# Changing a minibinder against a Toprim domain-containing protein

The target is a Toprim domain-containing protein.

Target sequence: MVYVSKERRASDFQKIWDDLRSLRFPIVVEGKRDTIALRRLGIEGDIIEINDGKSVLSTVERISQKFGRSSQFIILMDWDKTGNKLAKQLISYGEACDLIPNDKIRVSLSKFTAKEISCVEELPTFVFGLGHKDLFL

Starting binder sequence: SEREKIIREGMDILKKQIIFLELNPEVFKAIYGTDDDEETEDRLLETKFSLAGQVKALRKILNQ

Computed backbone of the complex, before any changes:
């Protein structure tokens, strides 16, 4: 397809990414490799990993205890069947624990990553590929 | 208050049930599972969501 579509896509992705970087809410990911990926992309805030041997509900309760009631947290689960189920669990449990779960960024990112990557740890490769301003063939 | 304490105890019981199901899915599947693994997994997930919904409802009562 035309190079204008690829440039539009890269610009739209970067707007979502800039929004993510500007938010000051904790980010919930699946595991350590996701944290490493986000740090490589300049995410400096709190990152919370759910693959820690404890229940997902226990992790959400710890978020509530650490950040307080009515706090927002950002869901960045992988874009596969398991990640979709975890995202739904995090929304449901977050609301039960008086938190404000945010899956909107994850959903927005899926529109640009669905055919190229399926997990958060692959984001640096995708983002750095967008940094090449040449046409994507 | 006593009403508030009772409601929080109910929420705690519901949360413990969710945690039990998360850590012991095989018990749920042994009791309620079917020959269809995907259906059984969906039932387990729906049960956890229903319990979480009840926690949310009780919390709304506390916030009134």
């Amino acid at each position: 397809m035309v190079y204008v579509s690829k440039e539009r896509r890269a610009s739209d992705f970067q707007k979502i990414w800039d929004d993510l970087r500007s938010l000051r809410f904790p980010i919930v990911v699946e595991g350590k490799r996701d944290t490493i990926a986000l740090r490589r992309l300049g995410i400096e805030g709190d990152i919370i990993e759910i693959n820690d041997g404890k229940s997902v509900l226990s992790t959400v309760e710890r978020i509530s205890q650490k950040f307080g009631r009515s706090s927002q947290f950002i869901i960045l689960m992988d874009w596969d069947k398991t990640g979709n189920k975890l995202a739904k669990q995090l929304i449901s449990y977050g609301e039960a624990c008086d938190l404000i779960p945010n899956d909107k960024i994850r959903v927005s990112l899926s529109k640009f990553t669905a055919k190229e990557i399926s997990c958060v740890e692959e984001l640096p490769t995708f983002v750095f590929g967008l940094g090449h301003k040449d046409l994507f063939l | 208050s006593e009403r508030e304490k009772i409601i929080r105890e109910g929420m705690d019981i519901l949360k413990k049930q969710i945690i039990f199901l998360e850590l012991n899915p095989e018990v749920f599947k042994a009791i309620y599972g079917t020959d269809d693994d995907e259906e059984t997994e969906d039932r387990l997930l729906e049960t956890k969501f229903s319990l979480a919904g009840q926690v949310k409802a009780l919390r709304k009562i506390l916030n009134q």

All structures and outcomes here are computed predictions, and none has been tested by experiment.

## Trial 1: I18M

Problem: The reference, meaning the best design so far, is the starting binder. Its I18, in helix 1, rests against target L57 and Y93. Does I18M damage the predicted interface?

Solution: Yes, predicted binding suffers greatly, and the change is dropped. M18 reaches the same residues, so the contacts alone do not explain the loss.

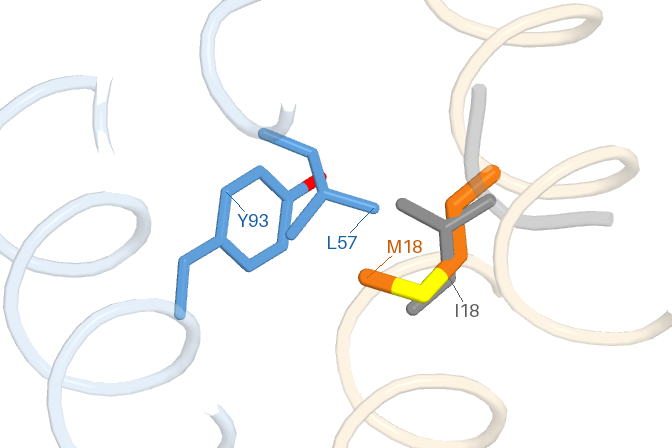
I18M beside target L57 and Y93, with the old side chain gray, the new one orange and the target's residues blue. Here and below, any dashes link polar atoms that lie close in one sampled model; some don't hold up in repeat predictions, and the text doesn't count them.

## Trial 2: I18V+R59K

Problem: Binder I18 touches target L57 and Y93, while R59, in binder helix 3, hydrogen-bonds to the target's A96 backbone and lies against D98. How would predicted binding shift with I18V+R59K?

Solution: It is expected to weaken sharply, so the reference stays. V18 keeps both partners, and K59 gains a salt bridge with target D98 but loses the backbone bond. Either that loss or the smaller valine could be responsible.

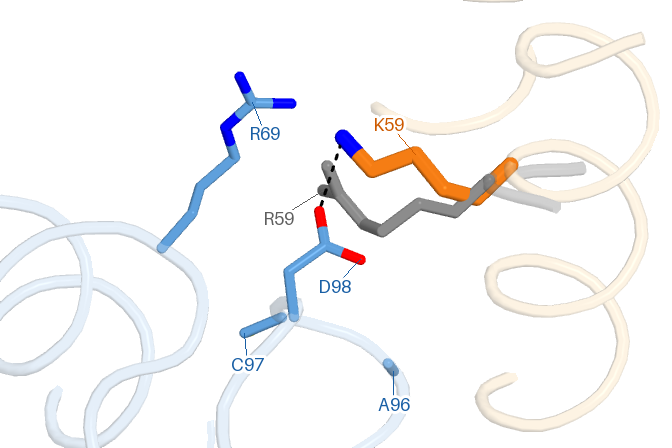
R59K with target R69, A96, C97 and D98.

## Trial 3: I18V+K48R

Problem: Binder I18 sits on target L57 and Y93, and binder K48, in helix 3, only grazes target Q89 and Y93. Would you keep I18V+K48R or drop it?

Solution: Drop it; modelled binding suffers. V18 retains its partners, and R48 adds a hydrogen bond to target Y93. Every replacement of I18 has accompanied a loss, suggesting that isoleucine's shape matters, although valine is never tested alone.

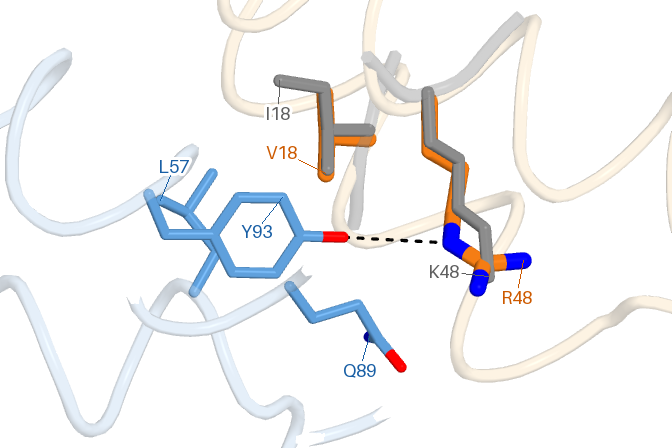
I18V+K48R with target L57, Q89 and Y93.

## Trial 4: A52E

Problem: Binder A52, in helix 3, lies against target Y93. True or false: A52E weakens predicted binding.

Solution: True, the predicted loss is large, and alanine stays. The variant cannot be placed reliably on the target. A long, charged glutamate probably does not fit where a methyl group meets the aromatic ring.

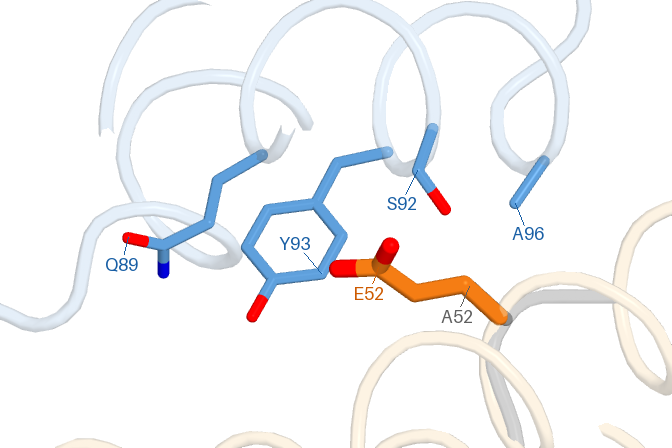
A52E laid onto the reference's pose, with target Q89, S92, Y93 and A96.

## Trial 5: E22Y+L45M

Problem: Binder E22, in helix 1, nestles against target S55, V56 and Y93, hydrogen-bonding to S55, Q89, Y93 and the backbone of V56 and L57. Binder L45, in helix 3, touches target K85 and Q89. Is E22Y+L45M predicted to be affinity-enhancing, affinity-reducing or neutral?

Solution: It is predicted to be strongly affinity-reducing and is discarded. No dependable binding arrangement emerges. Losing the glutamate's hydrogen bonds is a plausible cause, but this trial cannot separate the two changes.

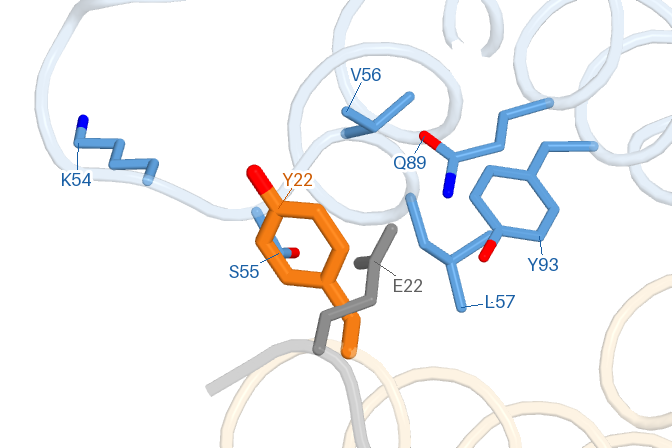
E22Y with target K54, S55, V56, L57, Q89 and Y93.

## Trial 6: K15M

Problem: Binder K15, in helix 1, leans on target L57 and forms a salt bridge with target E61. True or false: K15M strengthens predicted binding.

Solution: False; computed binding is essentially unchanged, and the reference stands. M15 touches both residues without the salt bridge, while binder I19 loses contact with target S55. Nonpolar packing may be enough at position 15.

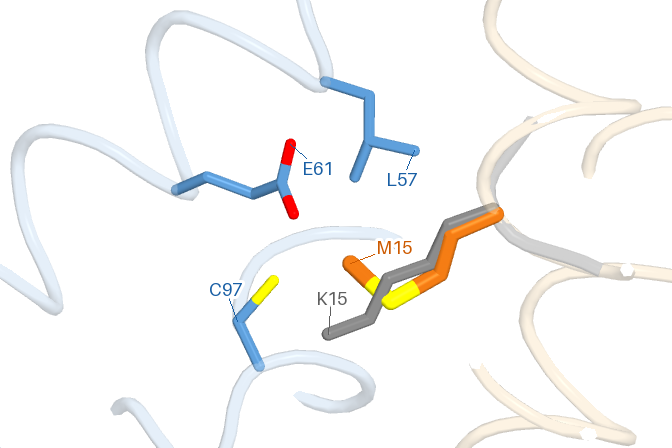
K15M with target L57, E61 and C97.

## Trial 7: K48L+G53A

Problem: In binder helix 3, K48 brushes target Q89 and Y93, and binder G53 has no lasting target contact. Does K48L+G53A harm the predicted interface?

Solution: No, predicted binding benefits greatly, and this variant becomes the reference. L48 still only brushes those residues, A53 makes no lasting contact, and binder E22 loses its hydrogen bonds to target S55 and Q89, so the contacts do not explain the gain. Alanine may steady the helix better than glycine, or leucine may suit the interface edge better than a charged lysine. Neither change can be credited alone.

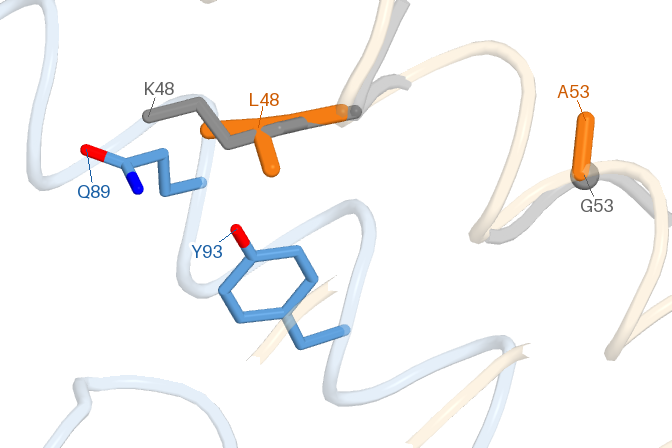
K48L+G53A with target Q89 and Y93.

## Trial 8: D37E

Problem: Binder D37, in helix 3, makes no consistent contact with the target. How would predicted binding respond to D37E?

Solution: It is expected to stay about the same, so D37 remains. E37 also finds no steady partner, and keeping the same charge outside the interface probably alters little.

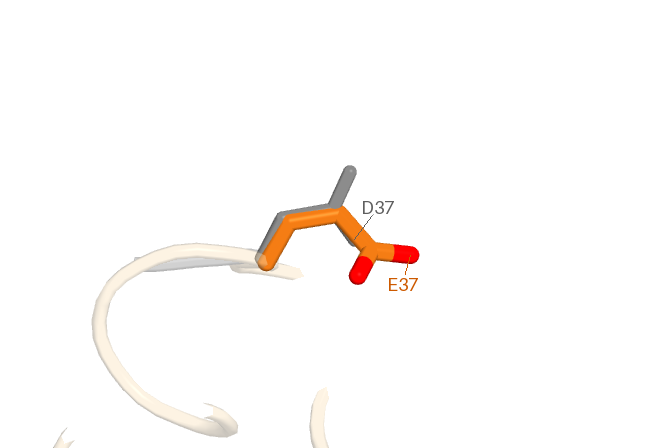
D37E, with no target residue near enough to draw.

## Trial 9: E38D

Problem: Binder E38, in helix 3, forms a salt bridge with target K81. Is E38D one to keep or to drop?

Solution: Either would do; modelled binding hardly moves, and the reference keeps E38. D38 makes the same salt bridge, suggesting that a shorter acid can still reach the flexible lysine.

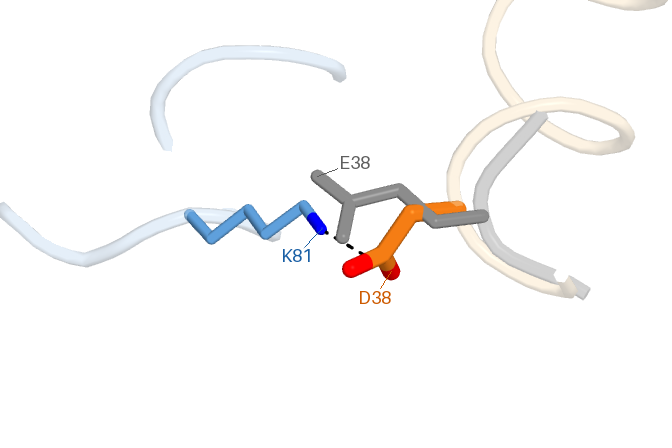
E38D with target K81.

## Trial 10: L45I+R59F

Problem: Binder L45 rests on target K85 and Q89. Binder R59 hydrogen-bonds to the target's A96 backbone and touches C97 and D98. True or false: L45I+R59F is predicted to make a weaker binder.

Solution: True, predicted binding weakens, and neither change is kept. I45 merely skims target Q89, while F59 retains only the contact with target D98. Thinner packing at 45, phenylalanine's inability to supply the backbone bond, or both may account for this.

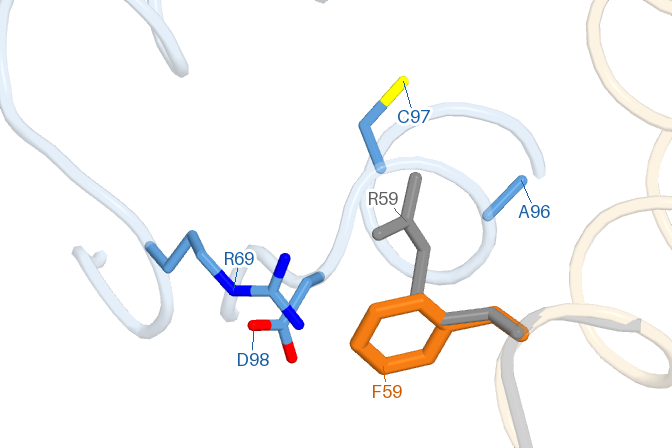
R59F with target R69, A96, C97 and D98.

## Trial 11: E22Y

Problem: Binder E22 now touches target S55, V56 and Y93 and hydrogen-bonds to the backbone of V56 and L57. How would you classify E22Y alone: does it enhance, reduce or preserve predicted affinity?

Solution: It greatly reduces predicted affinity and is rejected. Y22 hydrogen-bonds to target S55 and touches L57 and Y93, but the backbone bonds vanish and the binder shifts. Binder K15 leaves target L57 and E61 for A96 and D98, and binder I18 trades target L57 for A96. A bulky tyrosine apparently cannot replace a carboxylate that accepts hydrogen bonds from neighboring backbone amides.

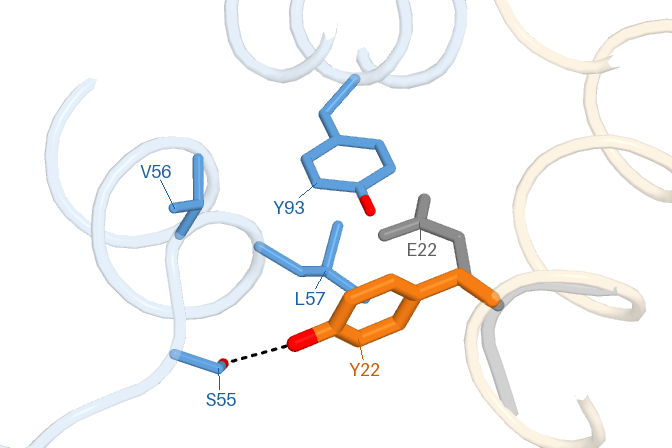
E22Y with target S55, V56, L57 and Y93, the old binder laid onto the new pose.

## Trial 12: K56Q

Problem: Binder K56, in helix 3, lies along target E95 and forms a salt bridge with it. True or false: K56Q improves predicted binding.

Solution: False; computed binding holds about level, and K56 stays. Q56 touches target E95 and A96 without a salt bridge, so that charge pair appears dispensable when a flexible polar side chain takes over.

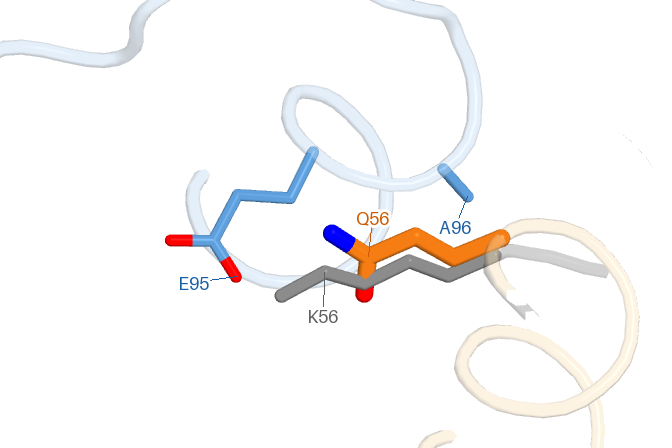
K56Q with target E95 and A96.

## Trial 13: I19Q+R59Y

Problem: Binder I19, in helix 1, contacts target S55 and L57. Binder R59 bonds to the target's A96 backbone and meets C97 and D98. Can you tell whether I19Q+R59Y damages the predicted interface?

Solution: It does; binding is expected to suffer, and the reference stands. Q19 keeps its neighbors and adds a hydrogen bond to target E61. Y59 hydrogen-bonds to target R69 and D98 but gives up the backbone bond. The new bonds may not repay that loss, or the cost of placing a polar group beside target L57.

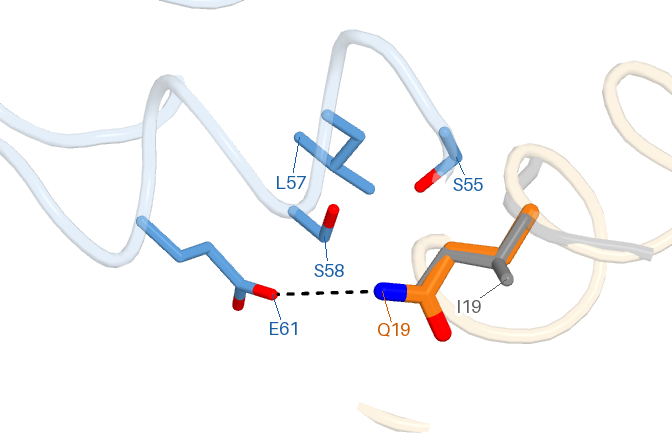
I19Q with target S55, L57, S58 and E61.

## Trial 14: K15S+E22V

Problem: Binder K15 touches target L57 and pairs with E61. Binder E22 grips the target's V56 and L57 backbone while resting on S55, V56 and Y93. Which way would predicted binding move with K15S+E22V?

Solution: It is predicted to weaken severely, and the pair is dropped. The binder has no reliable placement. Valine's side chain cannot accept hydrogen bonds, making E22V the likelier cause, though the short serine may also sacrifice packing that methionine preserves.

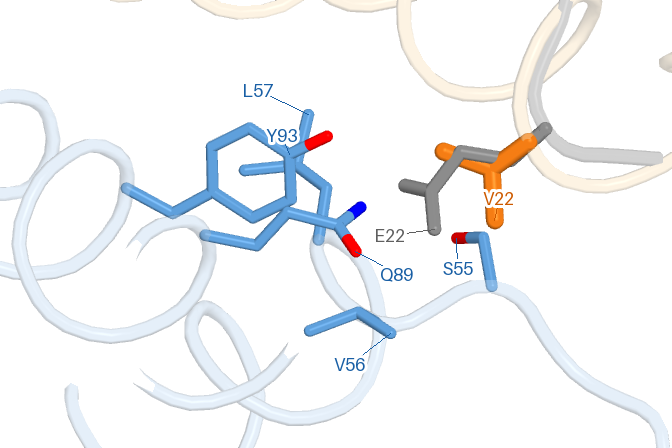
E22V laid onto the reference's pose, with target S55, V56, L57, Q89 and Y93.

## Trial 15: F49L

Problem: Binder F49, in helix 3, lies across target K88, Q89 and S92. Would you keep F49L or drop it?

Solution: Keep it; modelled binding improves, and this becomes the reference. L49 touches only target K88, so added contact at this position is not the explanation. Leucine may sit more comfortably than a rigid aromatic ring against this polar stretch of helix.

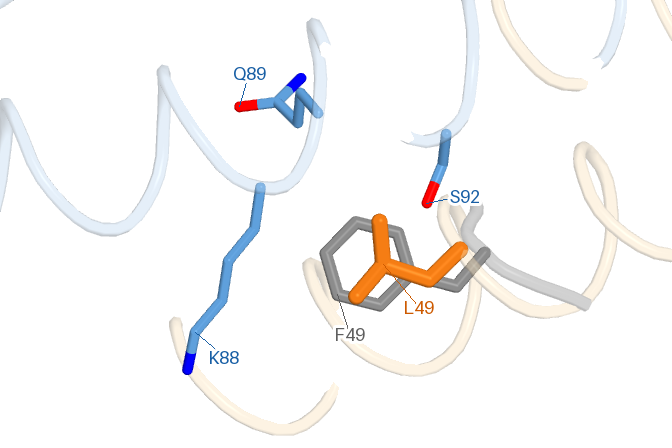
F49L with target K88, Q89 and S92.

## Trial 16: L48R+K56F

Problem: Binder L48 grazes target Q89 and Y93. Binder K56 touches target E95 and A96 and forms a salt bridge with E95. True or false: L48R+K56F lowers predicted affinity.

Solution: True, predicted affinity falls, and the reference stays. R48 hydrogen-bonds to target Q89 and Y93, while F56 touches only target E95, with no salt bridge. Binder E22 regains its bond to target S55, but binder E41 loses a salt bridge with target K85. Restoring a charge at 48 or setting an aromatic ring against an acid could each be costly.

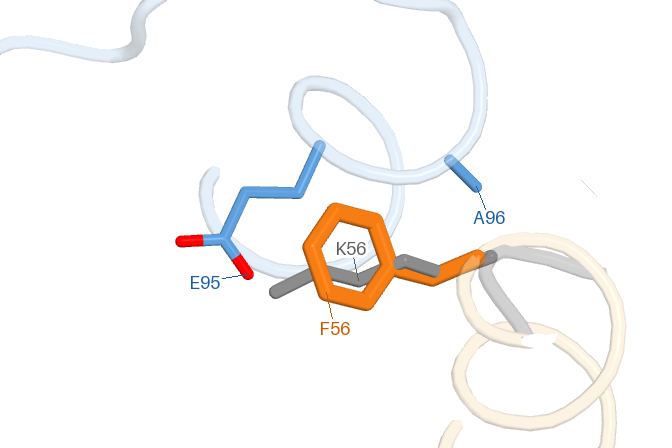
K56F with target E95 and A96.

## What this target wants

The best design carries K48L+F49L+G53A. It is predicted to bind far better than the starting binder, with a confidently modelled interface.

Final sequence: SEREKIIREGMDILKKQIIFLELNPEVFKAIYGTDDDEETEDRLLETLLSLAAQVKALRKILNQ

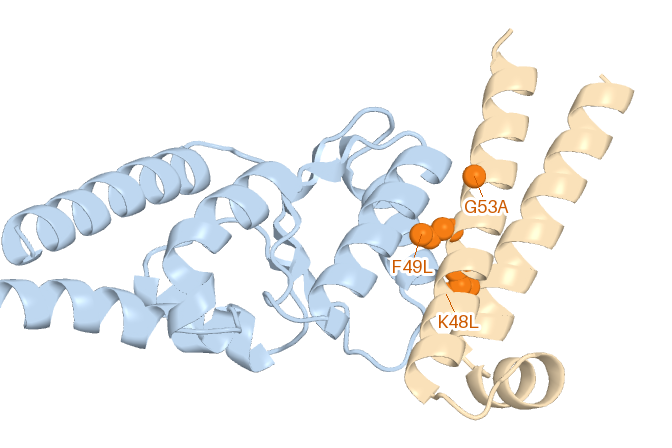
The final complex, with the target pale blue, the binder pale orange and the side chains of K48L+F49L+G53A as orange spheres.

In binder helix 1, the predictions favor glutamate at 22, anchored to the target's V56 and L57 backbone, and isoleucine at 18 against target L57 and Y93. Binder I19 extends that nonpolar patch, and position 15 accepts lysine or methionine.

In binder helix 3, they favor a small alanine at 52, leucine over phenylalanine at 49, and L48 together with A53. Leucine at 45 and arginine at 59, which bonds to the target's A96 backbone, look worth keeping, though both are changed only in pairs. Either acid serves at 38 opposite target K81, and lysine or glutamine serves at 56.

The predictions argue against methionine at 18, tyrosine at 22 and glutamate at 52. On the less direct evidence of paired changes, they also discourage valine at 18 or 22, arginine at 48, and aromatic rings at 56 or 59, even where those changes add hydrogen bonds.